# Tuning a minibinder against a polyhydroxyalkanoic acid system protein

The surface this binder covers is broad and mostly hydrophobic. Leucines, valines, isoleucines and methionines from helices, strands and loops line it, with a few serines and arginines among them. It belongs to a polyhydroxyalkanoic acid system protein from Acidobacteriota, and the 73-residue minibinder lays two helices across it.

Target sequence: MRITISHDRAKAEVIESVDRSFNEMFQGATGLPVRLVVEKKSWQGSVLSFALTAKMGLLSTPIKGTVEVTDDDLTLEVDLGLLNRLVSEKTAREVIGNRIKGLLK

Starting binder: SQARKARILRRARRGLREKADEAQEANEELEKAIAEGESEAKVRSALHRFLMKMFEILLVAISNEILMILLEN

The two are predicted to dock like this:
């Protein structure tokens, strides 16, 4: 799944925000019923690479991907493992886009 | 304005909490179906529903993080 979002901020500021959001998600502050175990997190320049294990009830699935930050946009590429078989990439992008648009209204 | 950002973020956090509750209910239904030895068809249906809810939670969480990045000013 690949999602690109435009931004109008300084690249370094967006990188810092991405890093902070990633860290906060895994410190358990969200109260999610999903337990996320970080297997890998590394920055190479402006590209964050990550690998996680998502644990949900009786299931465990790998999630991996990258976040690339440019001066103009942010690109998230995510492999949801087995969950990719349940929903098309097009549907996932539509859900995310529609939700963001609805919240900004 | 800061007030508008705060309202947007409160709605986003509420939405994630609502999806989390739905996923918890689906997980409990799945665990109950397994524990009570319900039919294979019923267990498979509960499993599919739980997996769909977990996928929705991940999409909502991703949306919230993108929104926070966009609203940070």
């Amino acid at each position: 799944m690949r999602i690109t979002i435009s931004h109008d901020r300084a690249k370094a500021e967006v990188i810092e925000s991405v890093d902070r959001s990633f860290n906060e998600m895994f410190q358990g502050a969200t109260g999610l019923p999903v337990r996320l175990v970080v297997e890998k997190k590394s920055w190479q320049g402006s590209v964050l690479s990550f690998a996680l294990t998502a644990k949900m009830g009786l299931l465990s699935t790998p999630i991996k991907g990258t976040v690339e930050v440019t001066d103009d946009d942010l690109t998230l590429e995510v492999d949801l493992g087995l969950l990719n078989r349940l929903v098309s990439e097009k549907t996932a992008r539509e859900v995310i886009g529609n939700r963001i648009k609805g919240l900004l209204k | 304005s800061q007030a508008r950002k705060a309202r947007i973020l409160r709605r986003a956090r509420r939405g994630l909490r609502e999806k989390a509750d739905e996923a918890q209910e689906a997980n409990e239904e799945l665990e109950k179906a397994i524990a009570e030895g319900e039919s294979e068809a019923k267990v498979r249906s509960a499993l599919h529903r739980f997996l769909m809810k977990m996928f929705e939670i991940l999409l909502v969480a991703i949306s919230n993080e993108i929104l926070m990045i966009l609203l940070e000013n």

Every structure here is predicted, and every change in binding is computed from those structures rather than measured. Each trial makes one binder mutation in the baseline, meaning the best design so far.

## Trial 1: Met52Tyr

Binder Met52, in helix 2, rests against target Leu86 and Val87. What is the expected binding outcome of Met52Tyr?

Result: Likely comparable to the baseline. The tyrosine only grazes target Leu86, which suggests that close packing here contributes little. Methionine stays.

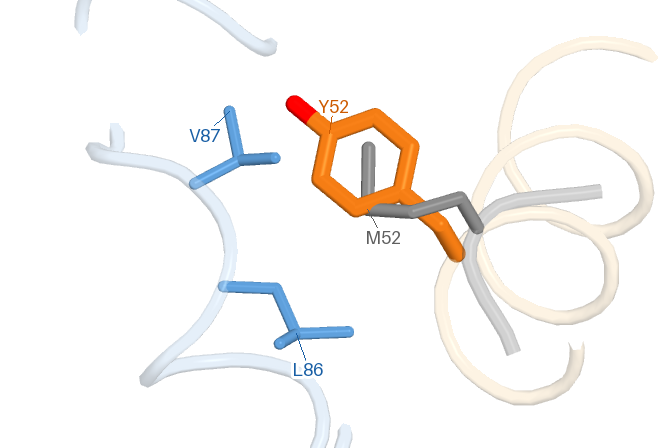
Met52Tyr beside target Leu86 and Val87, with the old side chain gray, the new one orange and target residues blue. Here and below, any dashes link polar atoms that lie close in one sampled model; only those that persist from model to model count as bonds in the text.

## Trial 2: Asn64Pro

Binder Asn64, in helix 2, hydrogen-bonds to target Arg99. Does Asn64Pro leave the target more firmly bound in the model?

Result: No, binding is predicted to be less firm, and asparagine stays. The variant cannot be placed reliably on the target. Proline lacks both the side-chain amide and the backbone NH that a helix needs, so it probably distorts helix 2.

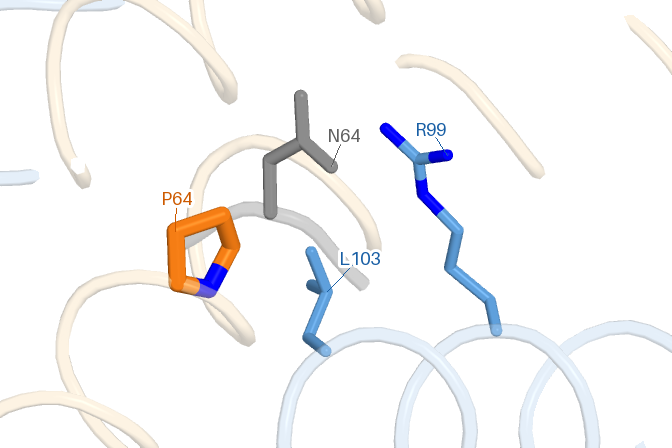
Asn64Pro with target Arg99 and Leu103.

## Trial 3: Phe50Tyr

Binder Phe50, in helix 2, lies against target Met56 and Leu59. True or false: Phe50Tyr is predicted to bind less tightly than the baseline?

Result: False; predicted binding is roughly equal. Tyrosine still touches target Met56 and hydrogen-bonds to its backbone, but leaves target Leu59. The exchange brings no clear benefit, so phenylalanine stays.

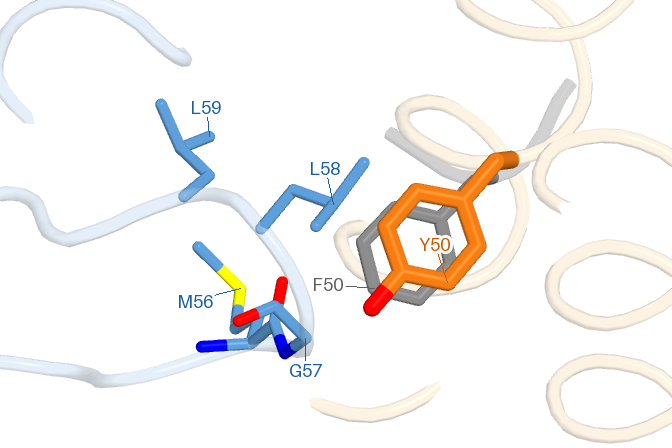
Phe50Tyr with target Met56, Gly57, Leu58 and Leu59.

## Trial 4: Glu72Ser

Binder Glu72, in the tail after helix 2, touches target Arg9, hydrogen-bonds to target Ser17 and forms a salt bridge with target Arg20. How is Glu72Ser expected to affect binding?

Result: Binding is likely improved, and Glu72Ser joins the baseline. Serine keeps only the hydrogen bond to target Ser17, so the contacts do not explain the gain. Possibly the salt bridge never repays the cost of desolvating and immobilizing a glutamate.

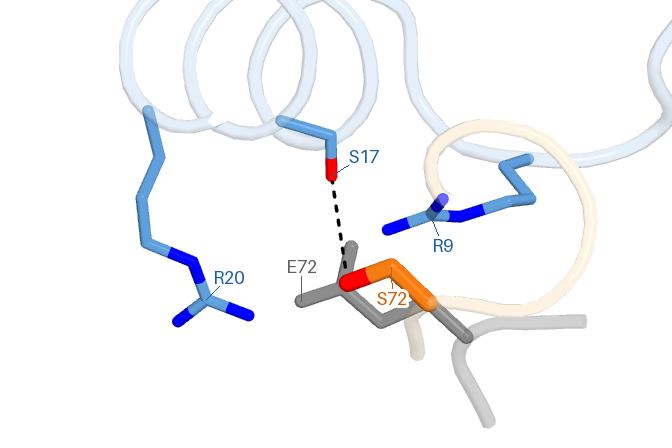
Glu72Ser with target Arg9, Ser17 and Arg20.

## Trial 5: Ile57Phe

Binder Ile57, in helix 2, touches Val34 in a target loop. Does Ile57Phe give a firmer modelled hold than the baseline?

Result: Yes, the predicted hold is far firmer, and the mutation is carried forward. The ring still meets target Val34. Elsewhere, binder Arg17, Gln24 and Phe55 reach target Leu32, Met56 and Leu86 respectively, while binder Leu70 leaves target Ile5. The larger side chain may fill this hydrophobic region better and help both helices settle.

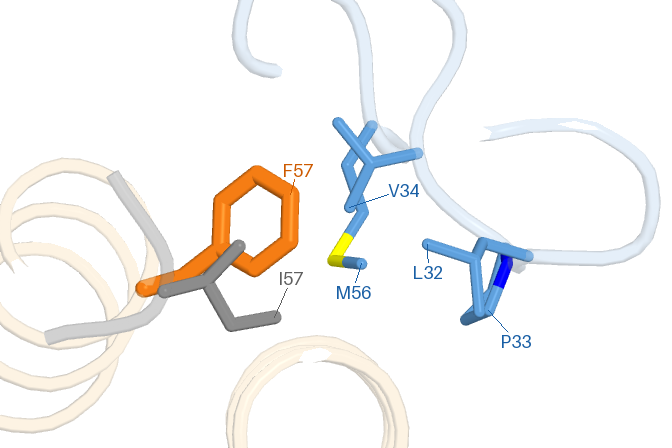
Ile57Phe with target Leu32, Pro33, Val34 and Met56.

## Trial 6: Ala20Trp

Binder Ala20, in helix 1, sits against Leu32 and Pro33 of that same target loop. True or false: Ala20Trp weakens predicted binding?

Result: True, it is predicted to bind far less tightly, so alanine stays. Tryptophan touches only target Pro33, and binder Arg17 and Gln24 lose their packing against the target. The bulky indole probably props helix 1 away from a loop that alanine fits snugly.

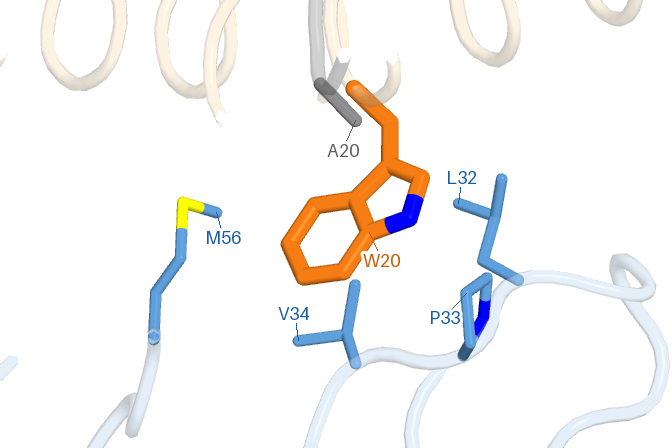
Ala20Trp with target Leu32, Pro33, Val34 and Met56.

## Trial 7: Ser63Glu

Binder Ser63, in helix 2, lies against target Arg99. What binding outcome should we expect from Ser63Glu?

Result: Likely much impaired, so serine stays. Glutamate forms a salt bridge with target Arg99 and touches target Ile96, but the backbone of binder Ala12 loses its hydrogen bond to that arginine. Placing a charge against a hydrophobic side chain, and diverting the arginine, may cost more than the bridge returns.

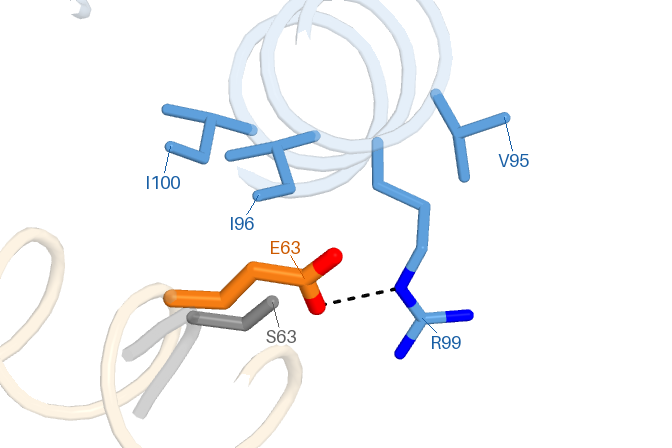
Ser63Glu with target Val95, Ile96, Arg99 and Ile100.

## Trial 8: Asn27Ala

Binder Asn27, in helix 1, touches target Met56. Is the target predicted to be held more firmly after Asn27Ala?

Result: No, far less firmly in the model, and asparagine stays. Alanine makes no lasting contact with the target, and binder Gln24 also slips off target Met56. The longer side chain may steady this stretch of helix against the target strand.

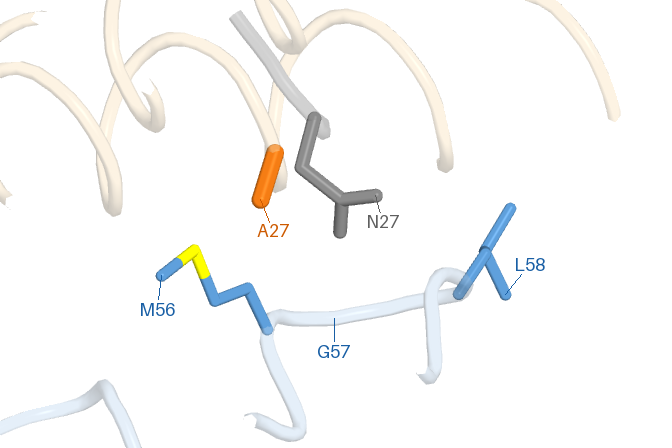
Asn27Ala with target Met56, Gly57 and Leu58.

## Trial 9: Ser72Arg

In the binder's tail, Ser72 hydrogen-bonds to target Ser17 and, through its backbone, to target Arg9. True or false: Ser72Arg loosens computed binding?

Result: False; computed binding is about equal, and serine stays. Arginine keeps the backbone bond and forms a salt bridge with target Glu24, but also lies against the positively charged target Arg20. Attraction and repulsion may cancel.

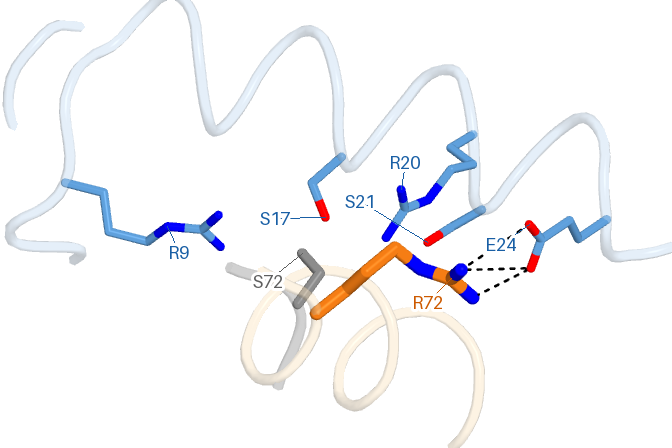
Ser72Arg with target Arg9, Ser17, Arg20, Ser21 and Glu24.

## Trial 10: Ile69Gln

Binder Ile69, late in helix 2, nestles against target Val18 and Ser21, and its backbone hydrogen-bonds to target Arg9. How is Ile69Gln expected to compare with the baseline?

Result: Binding is likely much impaired, so isoleucine stays. The model finds no trustworthy arrangement for this complex, leaving its contacts unknown. A polar amide is plausibly a poor substitute for a hydrophobic anchor.

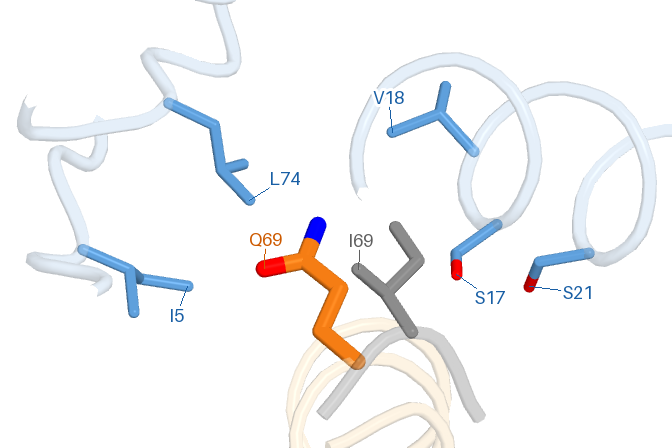
Ile69Gln, laid onto the baseline's pose, with target Ile5, Ser17, Val18, Ser21 and Leu74.

## Trial 11: Ile8Leu

Binder Ile8, in helix 1, touches Leu103 and Leu104 in the target's last helix. Does Ile8Leu make the predicted grip firmer?

Result: No, the predicted grip is far weaker, and isoleucine stays. Leucine touches only target Leu104, although binder Ala12 picks up target Leu103. Moving the side chain's branch point may spoil the fit, but the modest contact changes do not fully explain so large a loss.

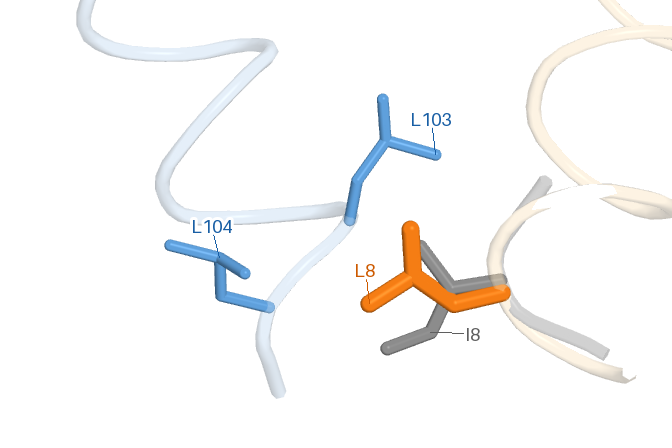
Ile8Leu with target Leu103 and Leu104.

## Trial 12: Glu65Phe

Binder Glu65, in helix 2, hydrogen-bonds to target Ser21 through both side chain and backbone, and touches target Met25. True or false: Glu65Phe is predicted to bind less tightly?

Result: False; it is predicted to bind more tightly and becomes the baseline. The ring gives up those hydrogen bonds and settles among target Ser21, Phe22, Phe26 and Val67. This largely nonpolar pocket probably suits an aromatic ring better than a carboxylate.

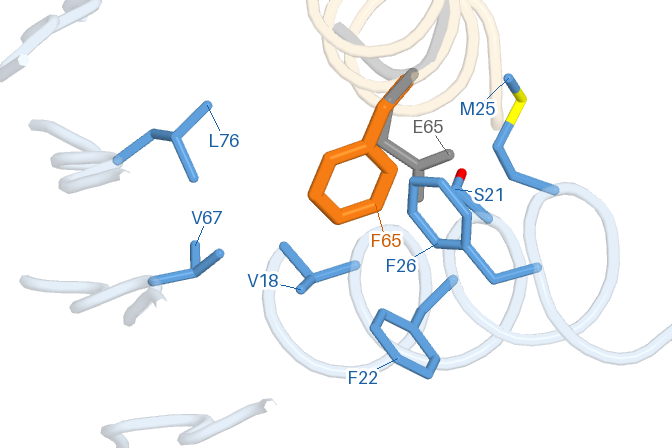
Glu65Phe with target Ser21, Phe22, Met25, Phe26 and Val67.

## Trial 13: Met68Asn

Binder Met68, in helix 2, lies across target Ser21, Glu24 and Met25, with a backbone hydrogen bond to the serine. What is the expected effect of Met68Asn?

Result: Binding is likely comparable, and methionine stays. Asparagine touches and hydrogen-bonds to target Ser21 alone. Binder Phe65 takes up the contact with target Met25, which may compensate for the shorter reach.

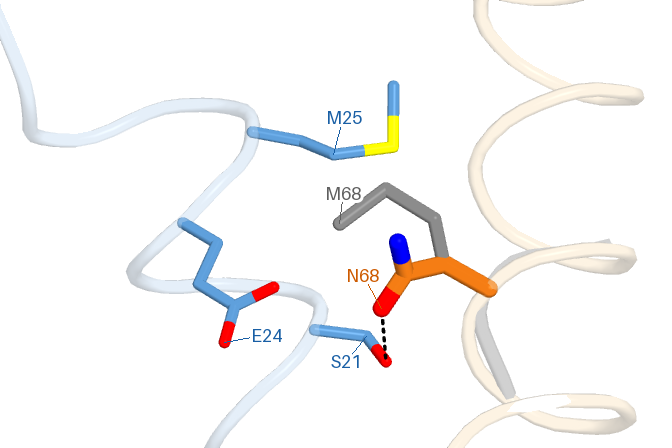
Met68Asn with target Ser21, Glu24 and Met25.

## Trial 14: Leu51Phe

Binder Leu51, in helix 2, meets target Leu59 and Leu83. Does Leu51Phe hold the target more firmly in the model?

Result: No, it is predicted to hold about as firmly, so leucine stays. Phenylalanine meets the same target leucines. This patch seems to accept extra hydrophobic bulk without rewarding it.

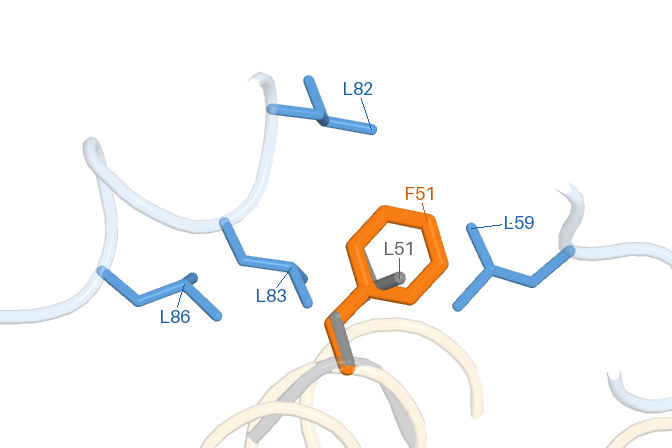
Leu51Phe with target Leu59, Leu82, Leu83 and Leu86.

## Trial 15: Phe50Leu

Binder Phe50 still rests on target Met56 and Leu59. True or false: Phe50Leu has weaker predicted binding than the baseline?

Result: False; predicted binding is roughly equal, and phenylalanine stays. Leucine keeps target Leu59 and loses target Met56, the reverse of tyrosine. Apparently neither contact is essential by itself.

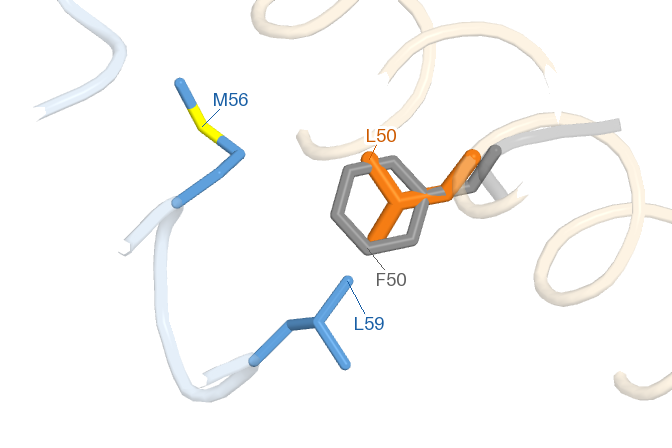
Phe50Leu with target Met56 and Leu59.

## Trial 16: Met68Leu

Binder Met68 still spans target Ser21, Glu24 and Met25. What binding outcome is expected for Met68Leu?

Result: Likely comparable to the baseline, which is unchanged. Leucine preserves that packing and the backbone hydrogen bond to target Ser21. Since asparagine also serves, this position seems tolerant of different chemistries.

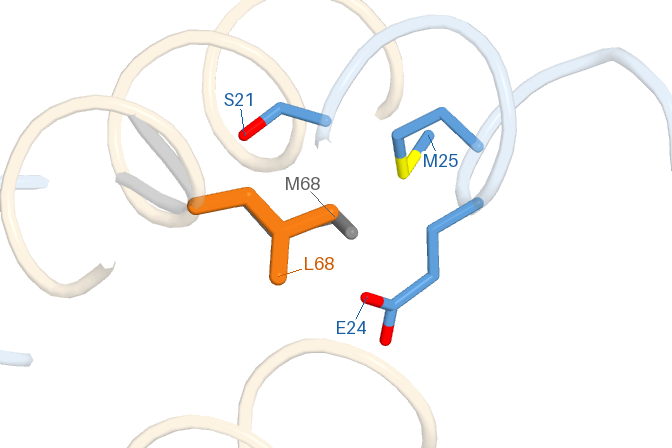
Met68Leu with target Ser21, Glu24 and Met25.

## Trial 17: Ile69Leu

Binder Ile69 now touches target Val18, while its backbone hydrogen-bonds to target Arg9 and Ser21. Does Ile69Leu make modelled binding firmer?

Result: No, modelled binding is less firm, so isoleucine stays. Leucine still reaches target Val18, but those backbone bonds disappear, as do the hydrogen bonds from binder Met68 to target Ser21 and binder Ser72 to target Arg20. Together with the glutamine result, this suggests that the site needs isoleucine's shape as well as its hydrophobicity.

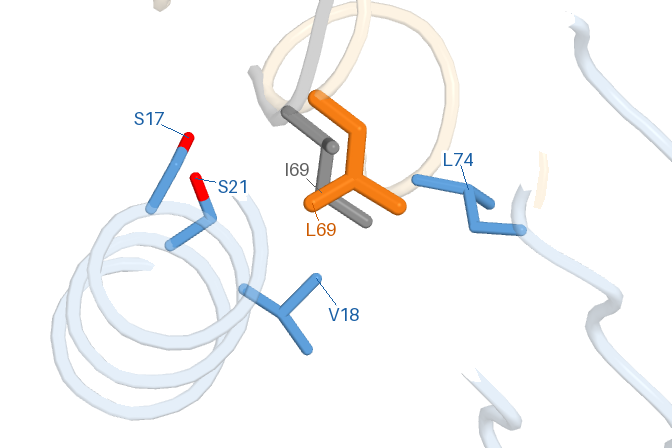
Ile69Leu with target Ser17, Val18, Ser21 and Leu74.

## Trial 18: Leu67Met

Binder Leu67, in helix 2, leans on target Leu103 and Leu104. True or false: Leu67Met is computed to bind less tightly?

Result: False; computed binding is about the same, and leucine stays. Methionine keeps these partners and adds target Ile100, while binder Ser63 loses its hydrogen bond to target Arg99. The gains and losses may offset each other.

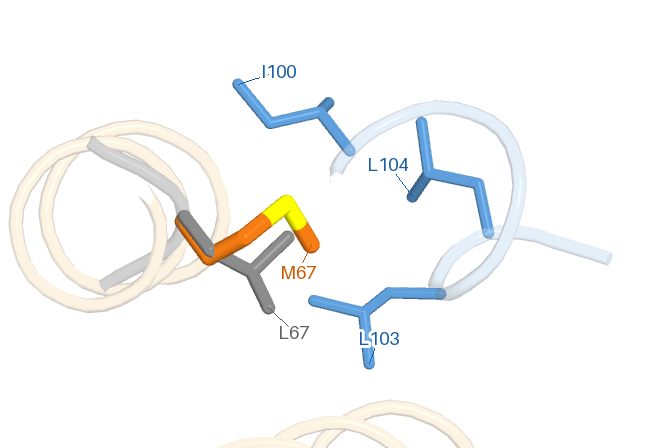
Leu67Met with target Ile100, Leu103 and Leu104.

## What the target wants from a binder

The best design carries Ile57Phe/Glu65Phe/Glu72Ser. Its interface is modelled with confidence, and it is predicted to bind far better than the start.

Final binder: SQARKARILRRARRGLREKADEAQEANEELEKAIAEGESEAKVRSALHRFLMKMFEFLLVAISNFILMILLSN

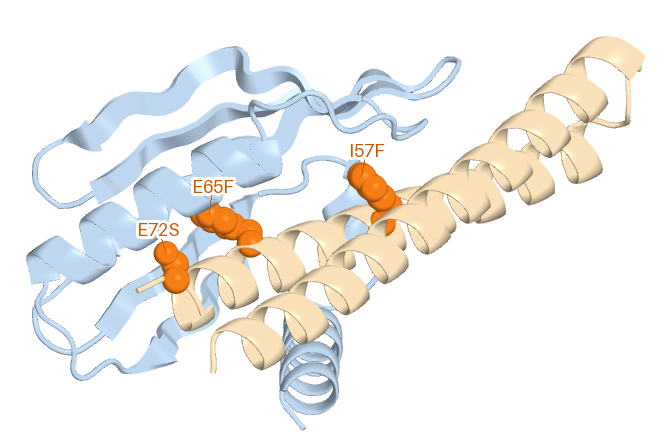
The final complex, with the target pale blue, the binder pale orange and the side chains of Ile57Phe/Glu65Phe/Glu72Ser as orange spheres.

The predictions favor a hydrophobic face on binder helix 2, with aromatic rings in particular places: binder Phe57 against target Leu32, Val34 and Leu36, and binder Phe65 against target Phe22, Phe26 and Val67. Binder Phe55, Leu58, Leu59, Ile62 and Ile66 supply much of the remaining packing, although no trial tests them.

They also favor a close match of shape. On the binder, that means isoleucine at positions 8 and 69, a small alanine at 20, and asparagine at 27 to reach target Met56. Target Arg99 is well served by neutral hydrogen-bonding partners, binder Ser63 and Asn64. Binder positions 50, 51, 52, 67 and 68 tolerate the substitutions tried, and at 72 serine does better than glutamate and about as well as arginine.

The predictions argue against bulk at binder position 20, negative charge at 63, proline at 64 and a polar side chain at 69. They also caution against treating leucine as interchangeable with isoleucine, or assuming that a salt bridge will help on this mostly hydrophobic surface.